# Fitting an antibody to a fructose-specific EIIA protein

How does an antibody grip a surface where greasy side chains lie among charges of both signs? This site on the PTS system fructose-specific EIIA component from Bacillota mixes leucines with arginines on its helices, and glycines with acidic and basic residues in its loops. A binder must cover nonpolar surface without stranding polar groups away from water.

Target sequence: MAMFTINNMNMNLEGHTQAEILVSLAELATSLNLVVDRDSLVKDYQEREQESTTGFGNGIAIPHAKSNNVKTAAILFGRSTTDIEWQSLDGKPVNTFISLLVPANEGDVHLKLLAQLSRKLVHQDFVEILKRGDTREVLEIINQAIS

Starting antibody Fv: VH: DVQLQESGPSLVKPSQTLSLTCSVTGDSDTIGILSWIRKFPGNRLEYMGYVSSSGRTLYNPSLKSRISITRDTSKNQYYLDLNSVTTEDTATYYCANLFNDYWGQGTLVTVSA VL: DIVLTQSPATLSVTPGNSVSLSCRASQSIEIRLHWYQQKSHESPRLLIKFAIVLESGIPSRFSGSGSGTDFTLSINSVETEDFGMYFCQQLHSKPYTFGGGTKLEIK

Backbone model:
């Protein structure tokens, strides 16, 4: 089963705050039957954010959860319509989201995906496609990054 | 292109407040977070804290509320205040933007009676 | 606070030989580990970010590996300008602590 498809994308995420964006991502995950329930995933996201920011820099956040609430490993992609405060290490807001969801017993998959994405996210040409590319372009470069 | 430079006293007496300034020149819009780091004798580095472009701060708990990091947006300057210093605060102090790898040259501050 | 333990504390090497420097975290920091070089009388210089990504302008003889708790900085064919201090820093959990450093010196 593919981890990232066009159905895993929402180019117009609802929300103006971090909490609202995390709810919108959890709603997407729930509609795809990836998680036990929305509210449990929101709690998982918030617990991870309290550990440290998932703001990567350059307008990108990577909200992620490794949890028993996740049924199947998957990646979600989203863009917000406004800039959202995420406490990123570069001190700037975010508007583009790559979310990693991994079952609790798949820690090796989790670290592998984070490493693969982080390697690409430091490159401006990759980031520009995530911010401005169409759904096909985003699908291609994310699947290439995790292959 | 951004340059950072620390300035302030090189000698401070115990129990006083150590106050340092970090001046930013060049394209200051790239500074989203300004951090303070110090290097002790013996080459140990300590992350002290930061202030963000929105004014949010983070402080190392080991400094027990002795630390304050602030900014003056009109002057492109950032400030470190460390209260109630002891000889153990003797170190070279750096201001830095760690994300873009900009560092000041460092300033040695000696705390001595 | 997350403790980063660097080993060895001092590493003596003849130029031309290769070395590996270790950084171990007290708990998982995922991939949020940076490596810095600091030469005498200079400010730290970023070499590797996110455990594996070589910073622009850094020679390709430097590389990083690891995830979770165990990380390695490798230098293939050490050159004379490589001698100095090497530090790891975690950016996973506040405060963003540094390791104790490894001194790379000429044998």
């Amino acid at each position: 089963m593919a981890m990232f498809t066009i159905n895993n994308m929402n180019m117009n995420l609802e929300g103006h705050t971090q909490a609202e964006i995390l709810v919108s991502l959890a709603e997407l995950a729930t509609s795809l039957n990836l998680v036990v329930d929305r509210d449990s995933l929101v709690k998982d996201y918030q617990e991870r954010e309290q550990e440290s920011t998932t703001g990567f820099g350059n307008g990108i956040a990577i909200p992620h959860a490794k949890s028993n609430n996740v049924k199947t490993a998957a990646i979600l992609f989203g863009r917000s319509t406004t800039d959202i405060e995420w406490q990123s290490l570069d001190g700037k807001p975010v508007n583009t989201f790559i979310s990693l969801l991994v079952p609790a017993n798949e820690g090796d998959v989790h670290l592998k995906l984070l490493a693969q994405l982080s390697r690409k996210l430091v490159h401006q040409d990759f980031v520009e496609i995530l911010k401005r590319g169409d759904t096909r372009e985003v699908l291609e470069i994310i699947n290439q990054a995790i292959s | 292109d951004v340059q950072l430079q620390e300035s302030g006293p090189s000698l401070v007496k115990p129990s006083q407040t150590l106050s340092l300034t970090c001046s930013v020149t060049g394209d200051s819009d790239t500074i989203g977070i300004l951090s303070w780091i110090r290097k002790f004798p013996g080459n140990r580095l300590e992350y002290m804290g930061y202030v963000s472009s929105s004014g949010r701060t983070l402080y190392n708990p080991s400094l027990k509320s002795r630390i304050s990091i602030t900014r003056d947006t009109s002057k492109n300057q950032y400030y470190l205040d460390l209260n109630s210093v002891t000889t153990e605060d003797t170190a070279t102090y750096y201001c830095a933007n760690l994300f873009n790898d900009y560092w000041g040259q460092g300033t040695l501050v000696t705390v001595s009676a | 606070d997350i403790v980063l333990t660097q080993s060895p504390a001092t590493l003596s090497v003849t130029p031309g030989n290769s070395v590996s420097l270790s950084c171990r975290a007290s708990q998982s920091i995922e991939i949020r580990l940076h490596w810095y070089q600091q030469k005498s009388h200079e400010s730290p210089r970023l070499l590797i970010k996110f455990a594996i990504v070589l910073e622009s302008g850094i020679p390709s003889r430097f590389s990083g590996s690891g995830s979770g708790t165990d990380f390695t900085l490798s230098i293939n064919s050490v050159e004379t300008e490589d001698f100095g201090m090497y530090f790891c820093q975690q950016l996973h959990s506040k405060p963003y602590t540094f390791g104790g450093g490894t001194k790379l010196e000429i044998k």

Residues are numbered sequentially along each chain, not by an antibody convention. All structures and outcomes here are computed predictions rather than measurements, so real binding may differ. Each trial makes a substitution in the incumbent, the best design so far, and is compared with it.

## 1. Light-chain I31V

What happens when I31V trims a carbon from this CDR-L1 side chain?

Result: The substitution is predicted to boost binding, and V31 joins the incumbent. Valine rests against the target's helical L114 and A115, just as isoleucine does, while light-chain F50 gains contact with target L89. The smaller residue may let the light chain settle differently, though the local contacts alone do not explain the gain.

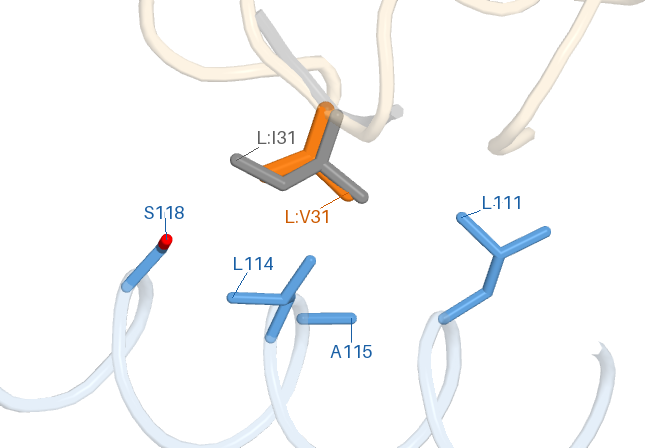
Light-chain I31V, with the old side chain in gray, the new one in orange, and target L111, L114, A115 and S118 in blue. These views use one predicted model apiece and draw its polar contacts as dashes; the description keeps to bonds found in a majority of the models.

## 2. Light-chain H92F

In CDR-L3, how does exchanging a polar ring for a nonpolar one, H92F, fare?

Result: Predicted binding gets a boost, so F92 is carried forward. Histidine hydrogen-bonds to target E51. Phenylalanine gives up that bond, keeps the backbone hydrogen bond to target S52, and lies against target R48, E51 and S52. Even charged residues have hydrocarbon stems, and covering these may be worth more than the lost bond.

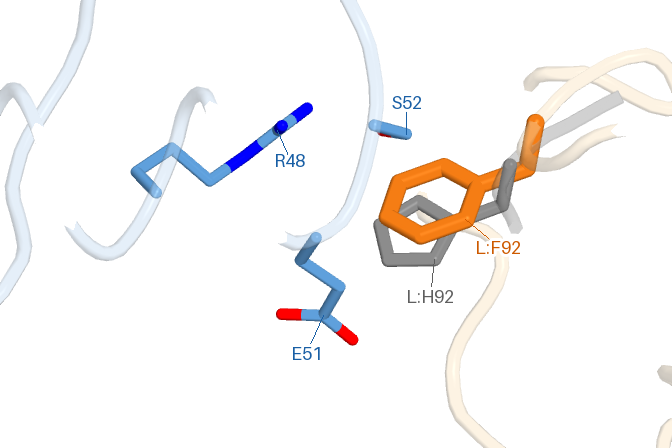
Light-chain H92F beside target R48, E51 and S52.

## 3. Heavy-chain F99Y

What does F99Y do by adding a hydroxyl to this CDR-H3 ring?

Result: It is predicted to diminish binding, and the incumbent stands. Both rings touch target G57, L89 and D90, but tyrosine turns a simple contact with target N58 into a hydrogen bond. That bond may not repay the cost of taking the hydroxyl out of water.

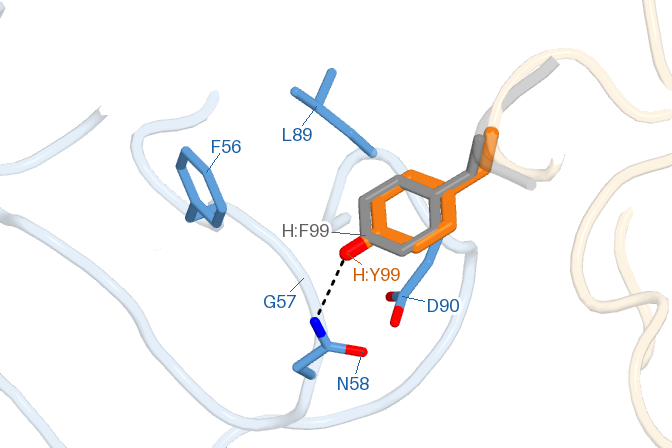
Heavy-chain F99Y among target F56, G57, N58, L89 and D90.

## 4. Heavy-chain I33R

Suppose I33R puts a long, positive side chain in CDR-H1. What follows?

Result: Modelled binding is sharply diminished, so I33 stays. Isoleucine sits against the target loop at D90 and G91. Arginine instead hydrogen-bonds to the backbone of target Q87 and S88 and touches L89 and G91, leaving D90. Immobilizing a flexible, strongly hydrated side chain plausibly costs more than these bonds return.

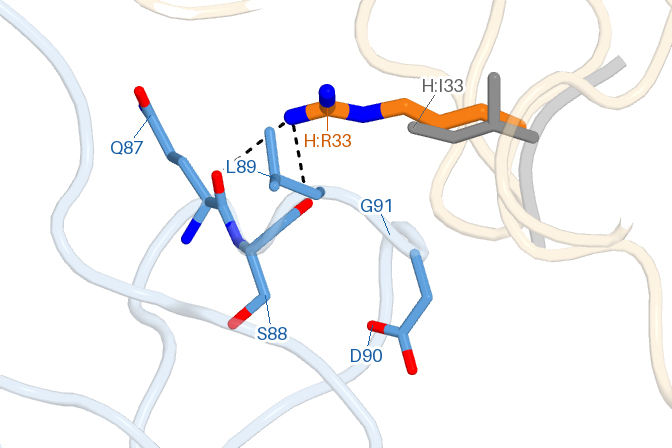
Heavy-chain I33R with target Q87, S88, L89, D90 and G91.

## 5. Light-chain L91K

How does the design respond when L91K swaps a CDR-L3 leucine for lysine?

Result: The swap is predicted to diminish binding greatly and is dropped. Either residue only grazes target L89, so the contacts offer no explanation. One possibility is that a charge here is poorly solvated or unsettles the antibody's own loop.

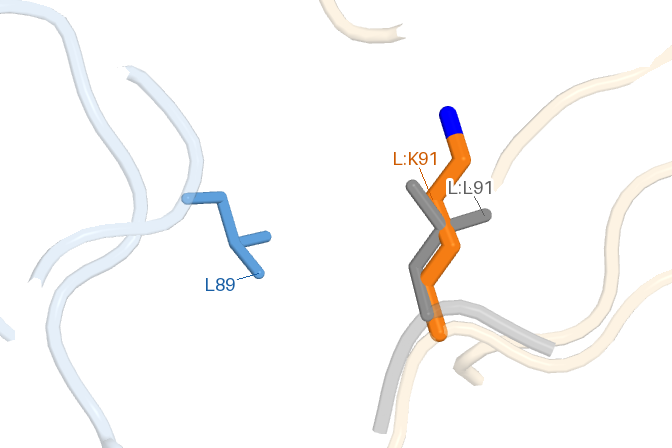
Light-chain L91K near target L89.

## 6. Light-chain E30Y

What if E30Y replaces an acid in CDR-L1 with an aromatic ring?

Result: Binding is expected to diminish steeply, and the incumbent keeps E30. Glutamate forms a salt bridge with target R48, hydrogen-bonds to H64, and nestles against H64, L111 and L114. Tyrosine cannot be placed reliably, so its contacts are unknown. Losing the carboxylate's partnerships is a likely cause.

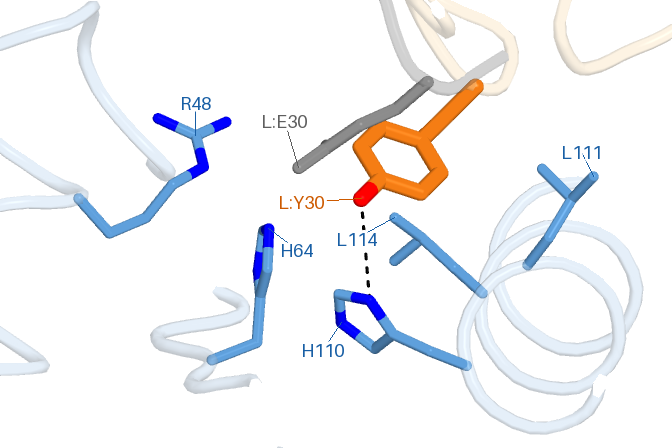
Light-chain E30Y with target R48, H64, H110, L111 and L114.

## 7. Heavy-chain D29E

What comes of lengthening a CDR-H1 acid through D29E?

Result: Predicted binding is essentially unchanged, and D29 remains. Both residues make a backbone hydrogen bond to target K92, an interaction that presumably depends little on side-chain length.

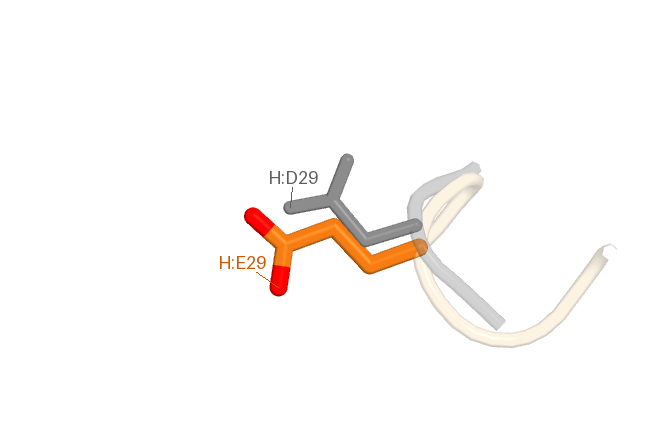
Heavy-chain D29E, with no target residue close enough to be drawn.

## 8. Light-chain K94R

How does K94R, trading one positive residue for another in CDR-L3, turn out?

Result: The trade leaves modelled binding about level, so the incumbent holds. Lysine and arginine each just brush target Q87. Arginine's broader charged group apparently finds nothing more to engage.

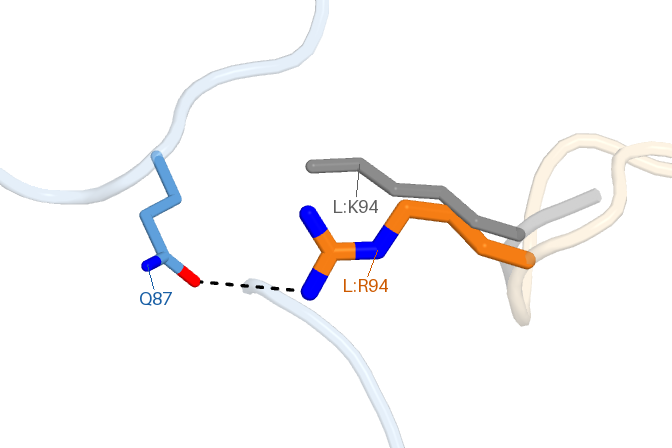
Light-chain K94R next to target Q87.

## 9. Heavy-chain G32D

What happens when G32D gives a CDR-H1 glycine an acidic side chain?

Result: This is predicted to diminish binding, and G32 is retained. Glycine scarcely meets target D90, G91 and K92. Aspartate reaches K92 and forms a salt bridge, but also approaches the negative D90, while heavy-chain F99 loses touch with target G57 and N58. Repulsion and the disturbed packing probably outweigh the new attraction.

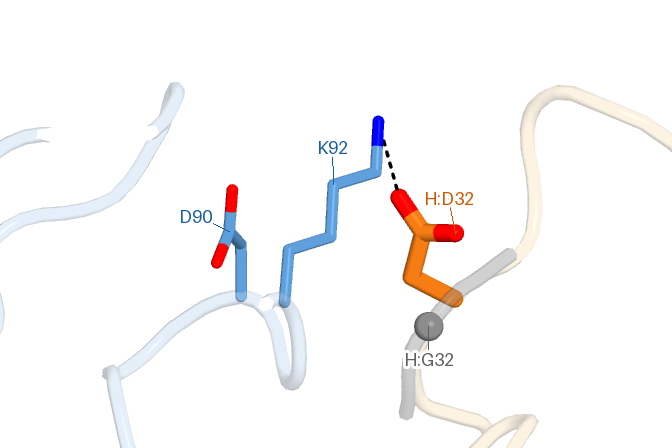
Heavy-chain G32D alongside target D90 and K92.

## 10. Light-chain Y96H

What is the effect of a smaller ring in CDR-L3, from Y96H?

Result: Binding is predicted to hold steady, and Y96 stays. Tyrosine and histidine both only skim target L89, so there seems to be little interaction to lose.

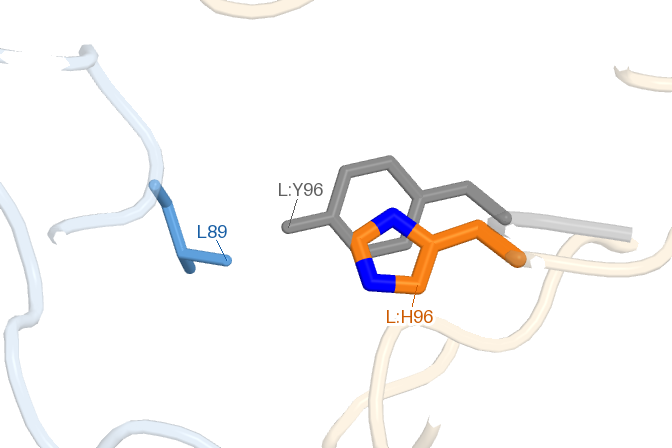
Light-chain Y96H close to target L89.

## 11. Light-chain F92P

How does the design fare when F92P brings proline into CDR-L3?

Result: Proline diminishes predicted binding, leaving F92 in place. It touches target S52, T53 and L89, but gives up phenylalanine's contacts with target R48 and E51 and the backbone hydrogen bond to S52. Proline has a short reach, lacks an amide hydrogen and constrains the backbone, and any of these could contribute.

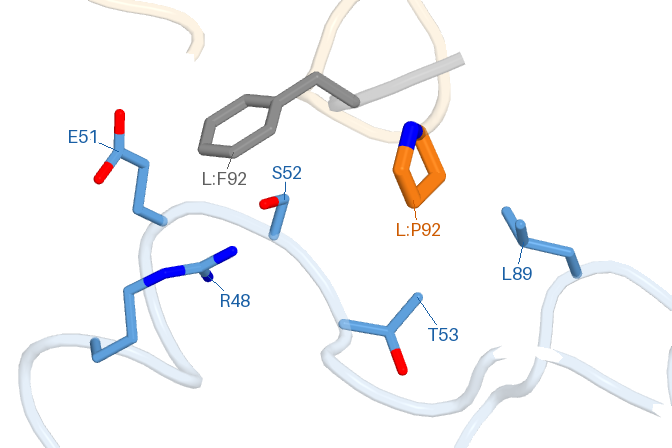
Light-chain F92P amid target R48, E51, S52, T53 and L89.

## 12. Light-chain Y96W

What does a larger CDR-L3 ring, from Y96W, do?

Result: No clear change in binding is predicted, and the substitution is not adopted. Tryptophan presses against target L89, which tyrosine hardly reaches. With histidine, tyrosine and tryptophan faring alike, fuller contact from this position appears to add little.

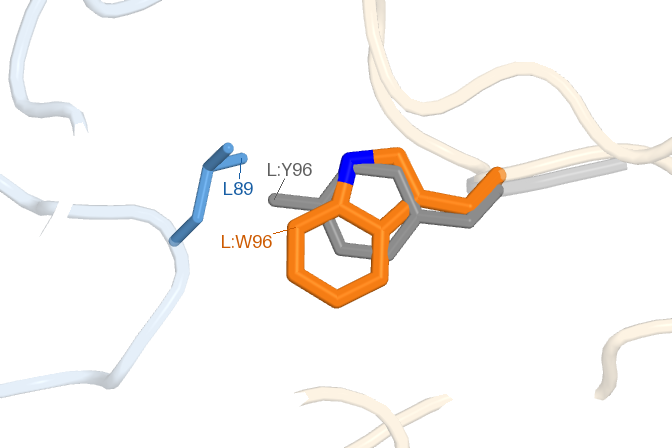
Light-chain Y96W beside target L89.

## 13. Light-chain E30D

What if E30D keeps the negative charge in CDR-L1 but shortens the side chain?

Result: The shorter acid is predicted to diminish binding severely, so E30 stays. Aspartate still touches target L111 and L114, but loses the salt bridge to R48 and the hydrogen bond to H64. Taken with the tyrosine trial, this suggests that the site needs a carboxylate held at glutamate's reach.

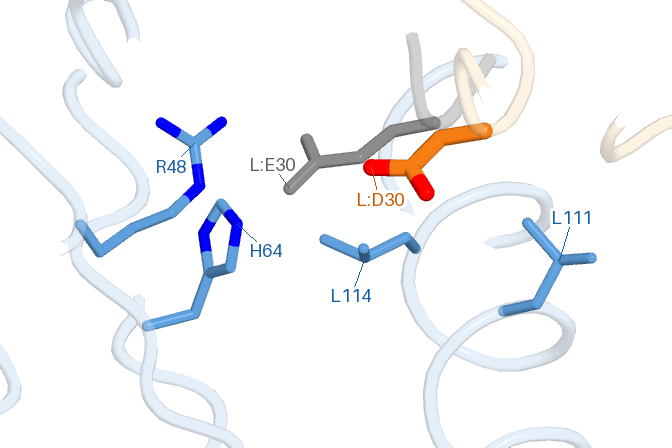
Light-chain E30D with target R48, H64, L111 and L114.

## 14. Heavy-chain I33T

How does I33T, which makes this branched CDR-H1 residue smaller and polar, play out?

Result: Computed binding is greatly diminished, and the incumbent keeps I33. Threonine retains contact with target D90 and hydrogen-bonds to the backbone of L89, but loses G91.

The change also spreads. Heavy-chain S53 gains a hydrogen bond to the target's G91 backbone, and light-chain L91 and Y96 close in on target L89, while heavy-chain F99 and light-chain F50 let go of it. Since arginine and threonine both add hydrogen bonds yet fare poorly, isoleucine's nonpolar fit is probably what matters.

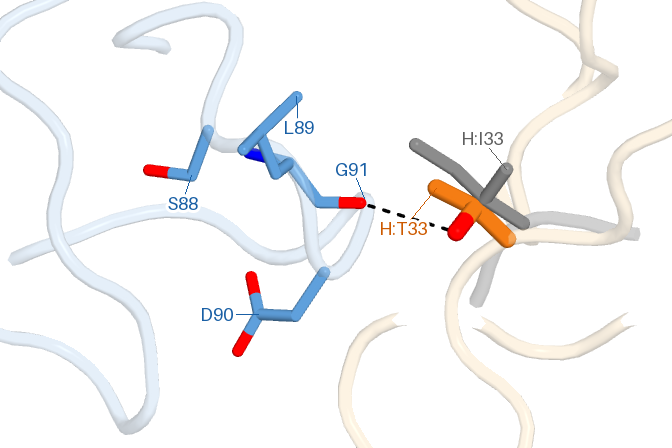
Heavy-chain I33T by target S88, L89, D90 and G91.

## 15. Heavy-chain F99W

What happens when F99W enlarges the aromatic side chain in CDR-H3?

Result: Tryptophan is predicted to boost binding and enters the incumbent. It keeps phenylalanine's contacts with target G57, L89 and D90, and exchanges the polar N58 for the aromatic F56. Set beside tyrosine's result, this suggests that broad contact with nonpolar surface counts for more here than bonding to target N58.

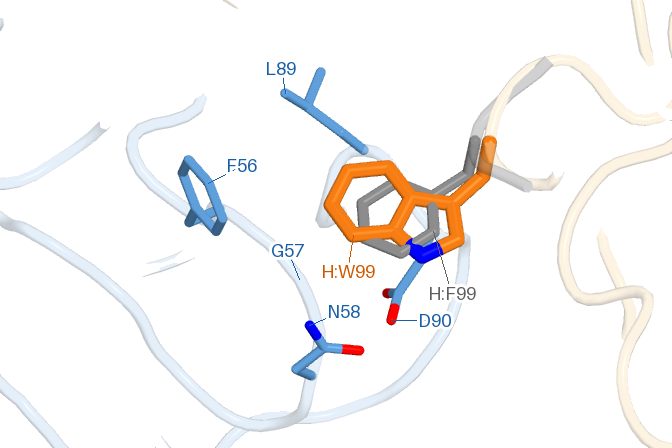
Heavy-chain F99W among target F56, G57, N58, L89 and D90.

## What this target wants from a binder

The best design overall combines light-chain I31V+H92F with heavy-chain F99W. It is predicted to bind far better than the starting antibody, and its interface is modelled with confidence.

Final sequence: VH: DVQLQESGPSLVKPSQTLSLTCSVTGDSDTIGILSWIRKFPGNRLEYMGYVSSSGRTLYNPSLKSRISITRDTSKNQYYLDLNSVTTEDTATYYCANLWNDYWGQGTLVTVSA VL: DIVLTQSPATLSVTPGNSVSLSCRASQSIEVRLHWYQQKSHESPRLLIKFAIVLESGIPSRFSGSGSGTDFTLSINSVETEDFGMYFCQQLFSKPYTFGGGTKLEIK

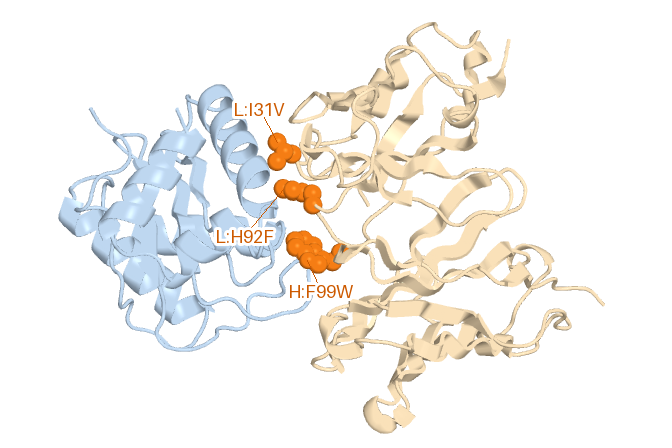
The whole final complex, with the target in pale blue, the binder in pale orange, and side chains that differ from the start as orange spheres.

On the light chain, the predictions favor glutamate at position 30, long enough to reach target R48 and H64. They also favor a small nonpolar valine at 31 against target A115, and phenylalanine at 92 across target R48, E51 and S52. Leucine is preferred to lysine at 91, despite its marginal contact. In CDR-L2, F50, I52 and V53 together cover a patch including target F56, R119 and V122, though no trial tests them.

On the heavy chain, the predictions favor isoleucine at 33 against target D90 and G91, glycine over aspartate at 32, and tryptophan's broad ring at 99, spanning target F56, G57, L89 and D90. Heavy-chain 29 and light-chain 94 and 96 tolerate the similar residues tried, with no clear gain.

The predictions argue against shortening or removing the acid at light-chain 30, putting a positive charge at light-chain 91 or proline at 92, and adding an acid beside target D90. They also caution against making heavy-chain 33 polar or adding a hydroxyl at heavy-chain 99, where close nonpolar fit appears to be worth more than a new hydrogen bond.